# Reading a thioesterase surface, one mutation at a time

A single threonine gives this site its character. It sits where a loop of the target turns into a helix, so it can offer both its own side chain and its backbone to a partner. The target is a thioesterase family protein from Fusobacterium, and the binder is a minibinder of 69 residues. Thioesterases are enzymes that cleave thioester bonds.

Target sequence: MKDGLKEGMKLTHTKIVGSEETAAKIASGTLEVYGTPYLVAFMEKTSLDIVAPFLDENESTVGIAMNMKHLRANKVGDEISCESTLVKIEGRKLTFEVKAMYKDIVIGEGVHERFVIDVNKFLSKLN

Starting binder sequence: DEDEDLPFHSSFSIRAYAYEDENGNRQFAAEGQIESNDEAQKAALEQFARERVAAYALIFELILEALDQ

The predicted pose of the binder on its target:
Amino acid sequence: MKDGLKEGMKLTHTKIVGSEETAAKIASGTLEVYGTPYLVAFMEKTSLDIVAPFLDENESTVGIAMNMKHLRANKVGDEISCESTLVKIEGRKLTFEVKAMYKDIVIGEGVHERFVIDVNKFLSKLN
Amino acid sequence: DEDEDLPFHSSFSIRAYAYEDENGNRQFAAEGQIESNDEAQKAALEQFARERVAAYALIFELILEALDQ
């Protein structure tokens, strides 16, 4: 892994909730809302993107833990954001705190863990 | 016709770990909890968790190596 990755580094992503990202309905089933699995994926993507610039060519990361809450509904077309903070580096283990927002409202929060892996080692075992 | 008695809340946790089975062989497992006050969200999270465990099985040895550091 390249030098320069430090605890406290942050990244914020924004996105528009897509029609393919719903998993629940409210208002008696007439309004589709943003699904929690998609929020988990958004939190994971924001976290891995903090680390991506510091990975060597043969490295990647895998998510090994997620613990999160999804607190507010969002409809298709809502613009949401996720901020991830790298809060701990323990060798190849990376811990992130994640917080998702809609306007000034927290819609989700959690803690995510990733490990740095060697992709070539993985690929050699498939052969 | 809002359902104001059921505020929207979901929570999801999952963690991969390694263990030794009864024959001394290294295996992986994933454990976690799913809570939701919406049945469709709960079902979606259950499906998501199954897919995540299946993905872990595909990269099992890399996960074990990462966990043993």
């Amino acid at each position: 892994m390249k030098d320069g990755l430090k605890e406290g580094m942050k990244l914020t992503h924004t996105k528009i909730v897509g029609s393919e990202e719903t998993a629940a309905k409210i208002a008696s089933g007439t309004l589709e809302v943003y699904g929690t699995p998609y929020l988990v994926a958004f939190m994971e993507k924001t976290s891995l993107d903090i680390v991506a610039p510091f990975l060597d060519e043969n490295e990647s990361t895998v998510g090994i833990a997620m613990n999160m809450k999804h607190l507010r509904a969002n409809k298709v077309g809502d613009e949401i954001s996720c901020e991830s903070t790298l809060v701990k580096i323990e060798g190849r283990k990376l811990t992130f705190e994640v917080k998702a927002m809609y306007k000034d409202i927290v819609i989700g929060e959690g803690v995510h863990e990733r490990f740095v892996i060697d992709v070539n080692k993985f690929l050699s075992k498939l052969n | 016709d809002e359902d104001e008695d059921l505020p929207f809340h979901s929570s999801f946790s999952i963690r991969a770990y390694a263990y030794e089975d009864e024959n001394g062989n290294r295996q992986f497992a994933a454990e976690g909890q799913i809570e939701s006050n919406d049945e469709a969200q709960k079902a979606a999270l259950e499906q998501f968790a199954r897919e995540r465990v299946a993905a872990y099985a595909l990269i099992f040895e890399l996960i074990l190596e990462a966990l043993d550091q």

That threonine is T36 of the target. Beside it on the same helix lie P37 and V40, a small greasy ridge. Next to the ridge runs a target strand, V62 to H70, and beyond it a second helix carries F122, K125 and L126. The starting binder lays its first strand along the target strand, joining it through backbone hydrogen bonds, and sets one long helix across both target helices.

Every structure here is modelled, and every verdict comes from a prediction model's interface score rather than a laboratory assay. Each step tries its mutations on the current lead, which changes only when a step comes out ahead.

## The T36 corner and the strand at M66

Step 1 is Q41E/L62M. On the binder's helix, Q41 touches the target's A23 and G35, and its side chain hydrogen-bonds to the backbone of Y34 and T36. Further along, L62 rests on F122. The pair comes out level with the current lead, which stays. E41 drops Y34 but bonds to both the backbone and the side chain of T36, while M62 reaches I117 as well as F122. Both swaps keep the general character of the site, polar at one end and greasy at the other, which may be why little changes.

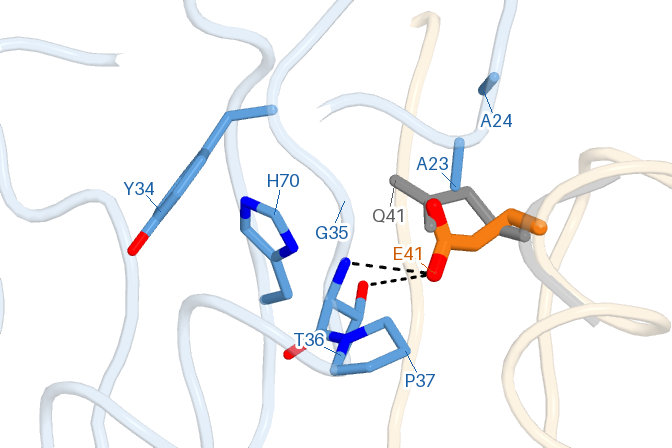
Q41E in close-up, with the old side chain gray, the new one orange and target residues including A23, G35 and T36 blue. Each close-up shows one of several predicted models, with close polar atoms joined by dashes; a bond that most other predictions lack is treated as absent in the text.

Step 2 is I14F/Q41T. I14 lies on the binder's strand and pairs with M66 through its backbone; Q41 has the contacts just described. The double mutation is predicted to be harmless, and the lead is unchanged. F14 keeps the backbone pairing, while the shorter T41 only grazes A23, A24 and T36 and loses its hydrogen bonds. The contacts do not explain why that loss costs nothing; F14 might compensate, but the step cannot show it.

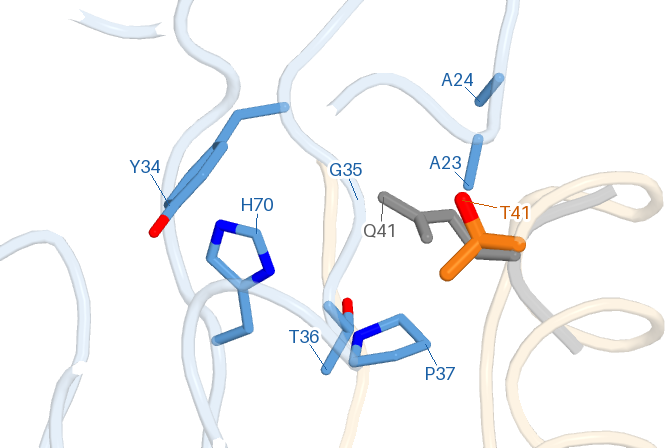
Q41T in close-up, with target residues including A23, Y34, G35 and T36.

## The helix over P37, V40 and F122

Step 3 is F48W/I59F, both on the binder's helix. F48 lies against P37 and V40, and I59 sits between V62 and F122. The pair comes out behind in the prediction and is dropped. W48 still covers P37 and V40, but F59 keeps only F122, the whole binder shifts, and Q41 loses its hydrogen bonds to Y34 and T36. A likely reason is size: two larger aromatics may not fit without moving the helix, though the step cannot say which one matters more.

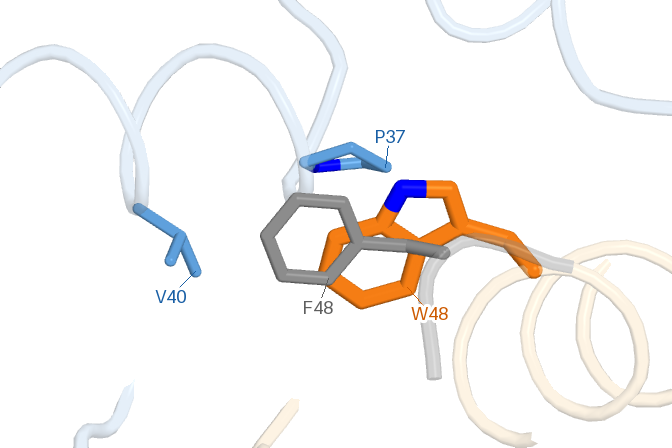
F48W in close-up, with P37 and V40 of the target.

## From the L71 loop along the paired strand

Step 4 is F8G/R15D. F8, in a binder loop, covers H70, L71, R72 and A73. R15, on the strand, touches A65 and forms a salt bridge with E113, despite having the like-charged K93 close by. This pair is predicted to be harmful, so the lead holds. G8 only brushes H70, and D15 gives up the salt bridge for a hydrogen bond to N67. Losing an aromatic side chain and a favorable charge together plausibly accounts for the drop.

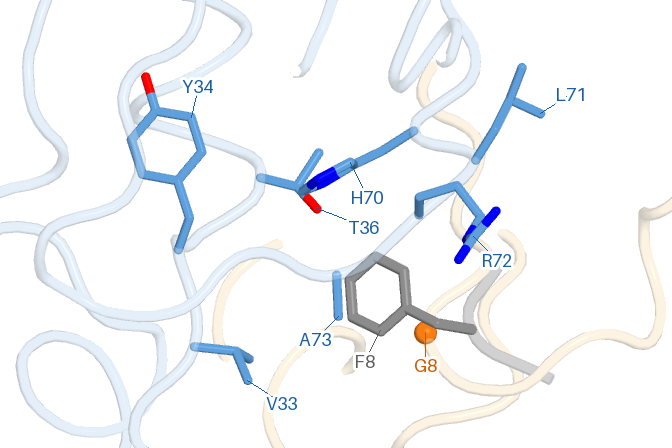
F8G in close-up, with target residues including H70, L71, R72 and A73.

Step 5 is S10N/A66G. S10 touches T36 and pairs with H70 through its backbone, while A66, near the end of the binder's helix, rests on F115. The prediction puts the double mutant behind, and the lead remains. N10 keeps both earlier contacts and adds a hydrogen bond to T36; G66 loses F115 and merely grazes K125. Glycine also tends to loosen helices, which may outweigh the extra bond, but the two effects are not separated.

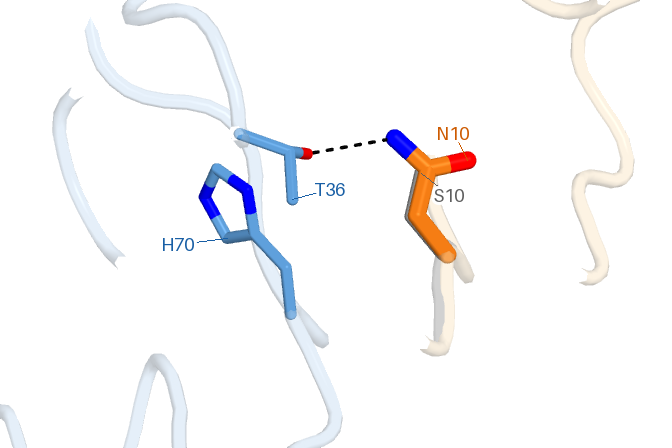
S10N in close-up, with T36 and H70 of the target.

Step 6 is I14L/E61R. I14 again offers its backbone to M66, and E61, on the helix, forms a salt bridge with K125. Together the mutations come out behind, leaving the lead in place. L14 keeps the pairing with M66, but R61 only skims K125, and the neighboring E65 loses its salt bridge with K121. Placing a positive charge among target lysines is a reasonable suspect.

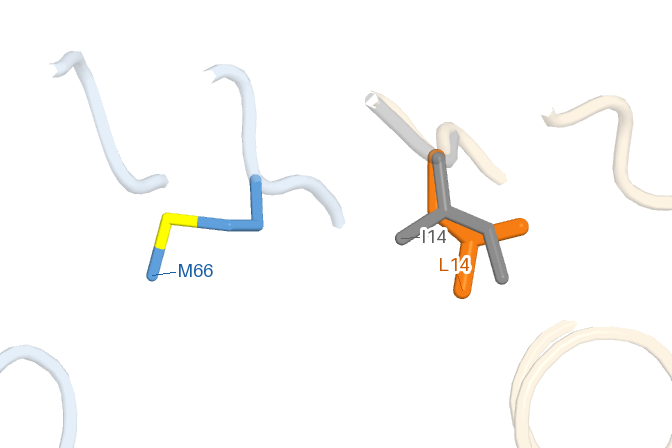
I14L in close-up, with M66 of the target.

Step 7 is I14V/L58E. I14 has the same backbone pairing with M66, and L58, on the helix, does little more than graze F122. This combination is predicted to be helpful and becomes the current lead. V14 keeps the pairing, E58 has no lasting contact with the target, and Y56 now lies against G63, I64 and A65. One possible reason is that a charged residue suits a helix position that barely meets the target, but the contacts do not show which mutation helps.

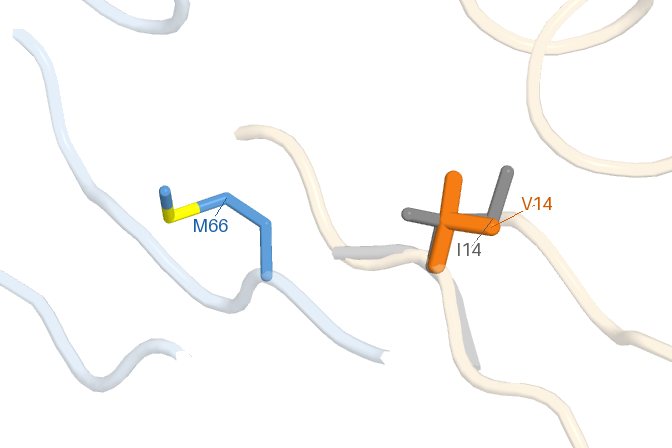
I14V in close-up, with M66 of the target.

## The greasy center at V40, M66 and M68

Step 8, on the new lead, is F12L/E20K. F12 sits on the binder's strand, buried against V40, M66 and M68, with a backbone hydrogen bond to M68. E20, at the far end of that strand, has no lasting target contact. The pair comes out behind, so neither mutation is kept. L12 holds on to V40, M68 and the backbone bond but loses M66. Leucine is smaller than phenylalanine and may fill the pocket less well, while K20 still touches nothing on the target.

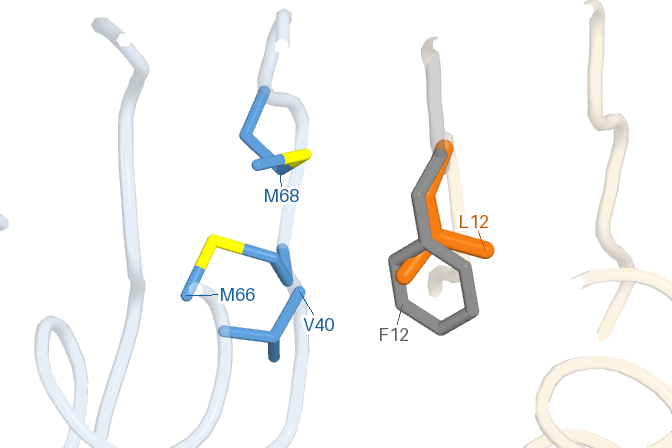
F12L in close-up, with V40, M66 and M68 of the target.

Step 9 is F12L/A66E, which repeats the change at F12 with a different partner. F12 has the contacts just given, and A66 now only skims K121 and K125. This time the prediction sees no real difference, and the lead stays as it is. L12 touches M66 and M68 but not V40, while E66 forms a salt bridge with R92. That new charge pair may offset a cost at position 12, though the step does not isolate either effect.

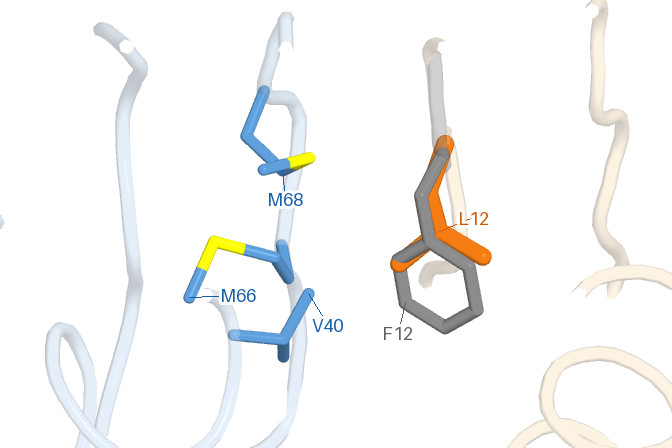
F12L, tried beside A66E, in close-up with V40, M66 and M68 of the target.

## The far helix, K121 to L126

Step 10 is F60V/A66T, both on the binder's helix. F60 rests on I64, and A66 grazes K121 and K125. The result is predicted to be harmful, and the lead carries on unchanged. V60 still reaches I64, and T66 settles on K121, but I63 loses V62 and L67 loses R92. The smaller valine may support the helix less well than phenylalanine; the role of T66 is unclear.

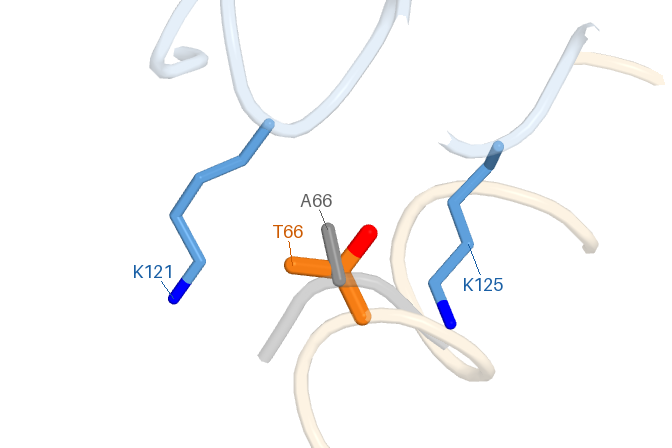
A66T in close-up, with K121 and K125 of the target.

Step 11 is L62Y/Q69E. L62 nestles among F122, K125 and L126, and Q69, in the binder's closing loop, touches K121. The pair comes out far behind, and the lead is kept. On paper the new contacts look generous: Y62 touches I117, K121, F122 and K125 and its side chain bonds to the backbone of D118, while E69 forms a salt bridge with K121. Yet L126 is lost, and a bulky, partly polar tyrosine may suit this greasy spot poorly.

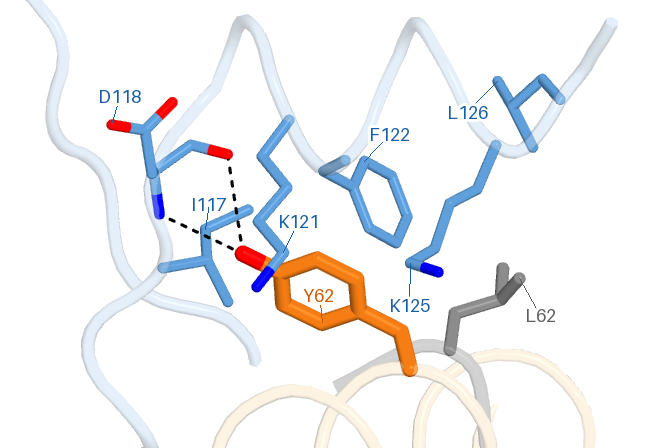
L62Y in close-up, with target residues including D118, F122, K125 and L126.

## The L71 loop and the helix ends

Step 12 is F8M/A40L. F8 covers H70, R72 and A73 in the lead, and A40, at the start of the binder's helix, has no lasting target contact. The prediction places this pair behind, and it goes no further. M8 keeps H70 and R72 and gains a backbone hydrogen bond with L71, while L40 reaches A27, G29 and L31. Since contacts are gained here, they do not explain the drop; losing the aromatic ring at position 8 is one possibility.

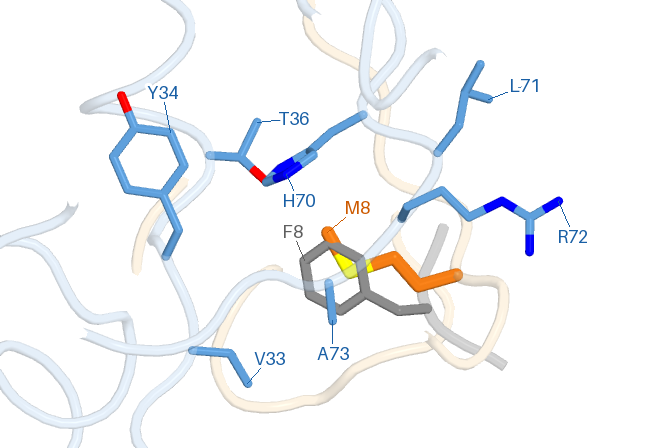
F8M in close-up, with target residues including H70, L71, R72 and A73.

Step 13 is E65V/L67G. E65 lies against K125, and L67 covers R92 and F115. These mutations are predicted to be harmful, and the lead does not move. V65 still touches K125 but no longer carries a negative charge to match it, and G67 has no lasting target contact at all. Losing a greasy side chain and a complementary charge fits the result, without dividing the blame.

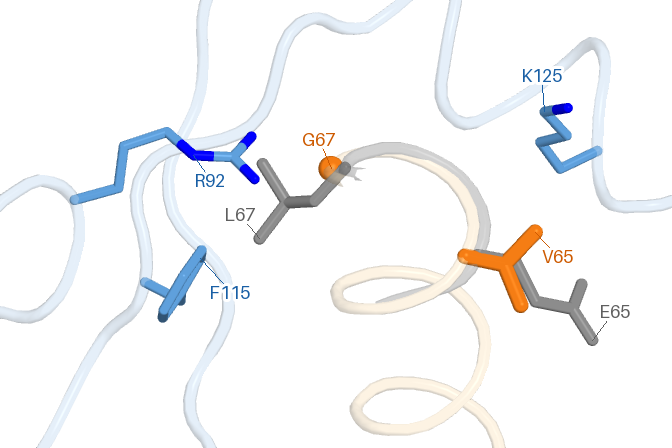
E65V and L67G in close-up, with R92, F115 and K125 of the target.

Step 14 is A44L/Q69L. A44, on the face of the helix toward P37, has no lasting contact in the lead, and Q69 touches K121. The double mutant comes out behind, so the lead survives. L44 gains A23 and P37, whereas L69 loses its hold on K121. The added contacts at 44 do not explain the result; a greasy side chain beside a lysine at 69 may be part of it.

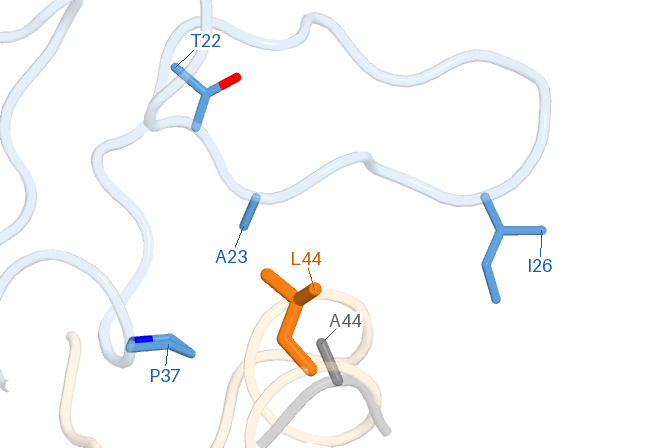
A44L in close-up, with T22, A23, I26 and P37 of the target.

## T36 and the K69–L71 turn

Step 15 is H9Y/Q41D. H9, in the loop before the binder's strand, only skims K69, H70 and L71. Q41 touches A23 and G35, bonds to the backbone of Y34 and T36, and also bonds to the T36 side chain. The pair comes out ahead in the prediction and becomes the current lead. Y9 settles against K69 and L71, with D3 and L6 now joining it on L71, while D41 keeps both kinds of bond to T36 and lets Y34 go. The larger aromatic at 9 probably gives the loop more to hold, but the share owed to D41 is unknown.

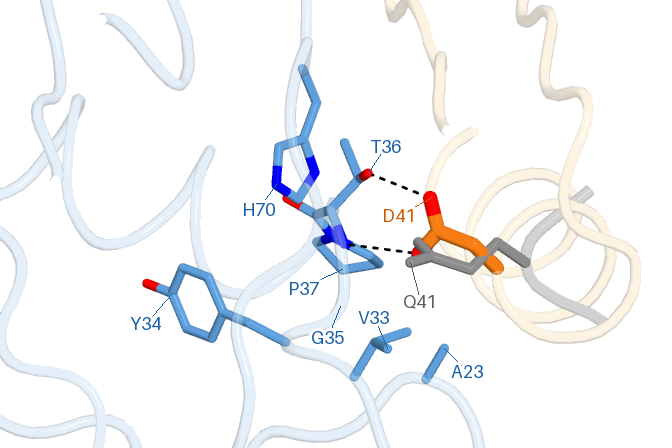
Q41D in close-up, with target residues including A23, Y34, G35 and T36.

Step 16 is S13R/I59Y. S13, on the binder's strand, lightly meets M66 and N67, and I59 rests on F122. The pair is predicted to be harmless, neither improving on the lead nor falling short of it. R13 forms a hydrogen bond with N67, and Y59 stays on F122. An aromatic side chain beside the aromatic F122 seems tolerable here, at least in this company.

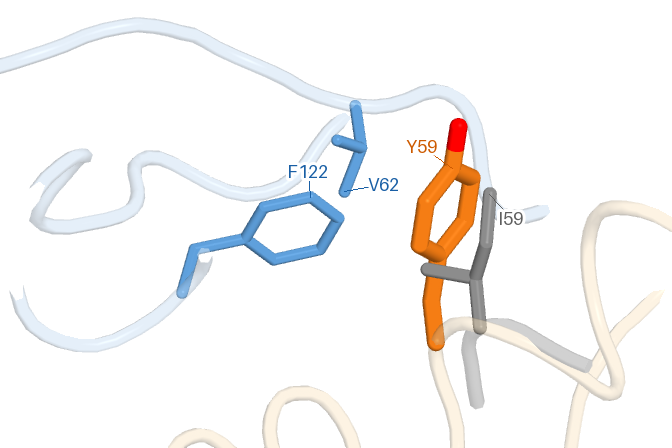
I59Y in close-up, with V62 and F122 of the target.

Step 17 is D38N/A44F. D38, in the loop before the binder's helix, has no lasting target contact, and A44 now touches P37. The prediction has the pair behind, and the lead is retained. N38 only grazes V33, and F44 spreads over A23, P37 and Y38, but D3 loses its salt bridge with K69 and L6 loses L71. The bulk of F44 may disturb the fit nearby, though D38N could also contribute.

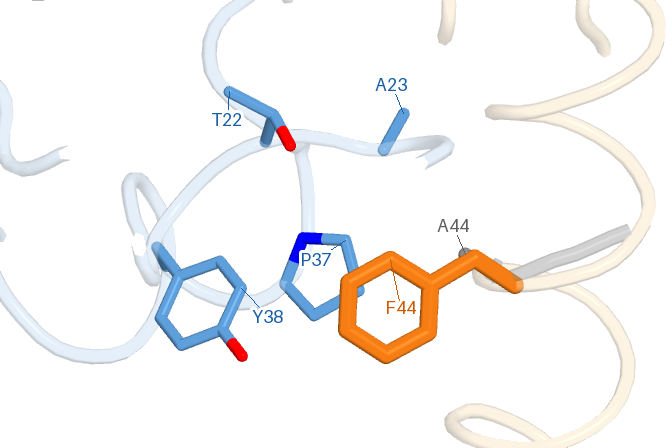
A44F in close-up, with T22, A23, P37 and Y38 of the target.

Step 18 is V14A/D41Q. V14 pairs with M66 through its backbone, and D41 touches A23 and T36, bonding to both the backbone and the side chain of T36. The pair comes out far behind, and the lead stands. A14 keeps its backbone pairing, but Q41 bonds only to the T36 backbone, and D3 loses both K69 and L71. The smaller alanine and the weaker hold on T36 are both plausible causes, and the step cannot separate them.

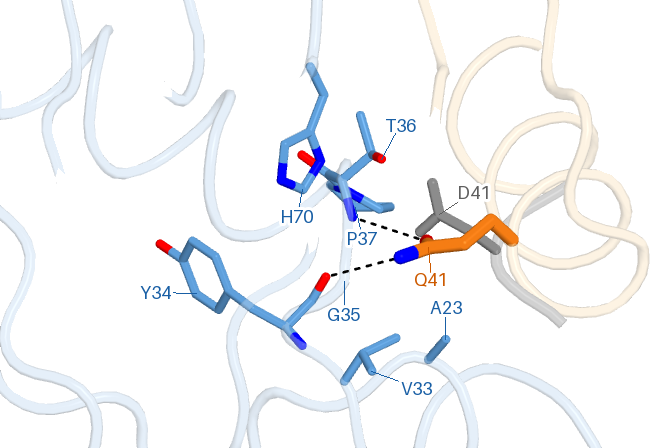
D41Q in close-up, with target residues including A23, Y34, G35 and T36.

## The whole interface

The overall best is the lead set at step 15, which carries I14V/L58E/H9Y/Q41D relative to the starting design. It is predicted to be far better than that start.

Final binder sequence: DEDEDLPFYSSFSVRAYAYEDENGNRQFAAEGQIESNDEADKAALEQFARERVAAYAEIFELILEALDQ

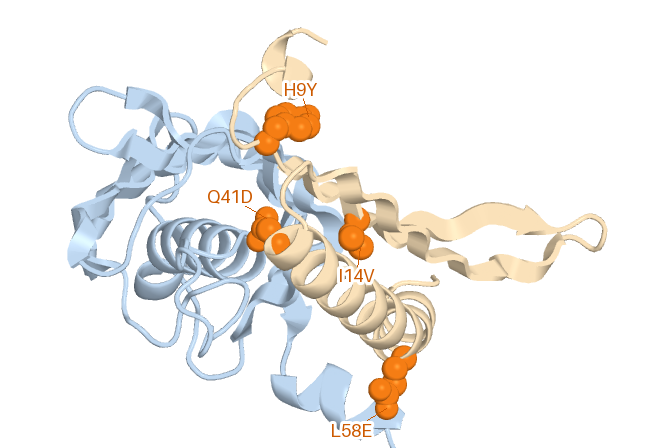
The whole final complex, with the target pale blue, the binder pale orange and the side chains that differ from the start shown as orange spheres.

## What this target wants from a binder

The predictions favor a binder strand that pairs with the target from I64 to H70, with a large greasy side chain at its center. F12 fills that role against V40, M66 and M68; leucine there is behind in one pairing and level in another, so the preference is modest. At position 14, valine belongs to a winning pair, but every variant keeps the same backbone bond, so its advantage remains unexplained.

At the T36 corner, a short polar or acidic side chain at position 41 is favored. Aspartate appears in the best design, and going back to glutamine alongside V14A is costly, yet glutamate and threonine are each harmless in their own pairings. Position 44 is best left small: leucine and phenylalanine both gain contacts and both belong to losing pairs.

Around H70 to A73, an aromatic at position 8 looks worth keeping, since glycine and methionine each appear in pairs that fall behind. Tyrosine at 9 extends that cover to K69 and L71. Acidic D1 and D3 suit K69 in the final model, although neither is mutated here.

Along the far helix, position 62 wants a flexible, greasy side chain against F122; methionine is tolerated, while tyrosine belongs to a heavy loss. Charge should complement the target: R15 faces E113, R52 faces E44, and acidic residues suit the neighborhood of K121 and K125, where an added arginine is a poor bet. Even so, new salt bridges and extra contacts do not guarantee a better prediction. Because every step joins two mutations, these lessons are best treated as leads for single-mutation tests.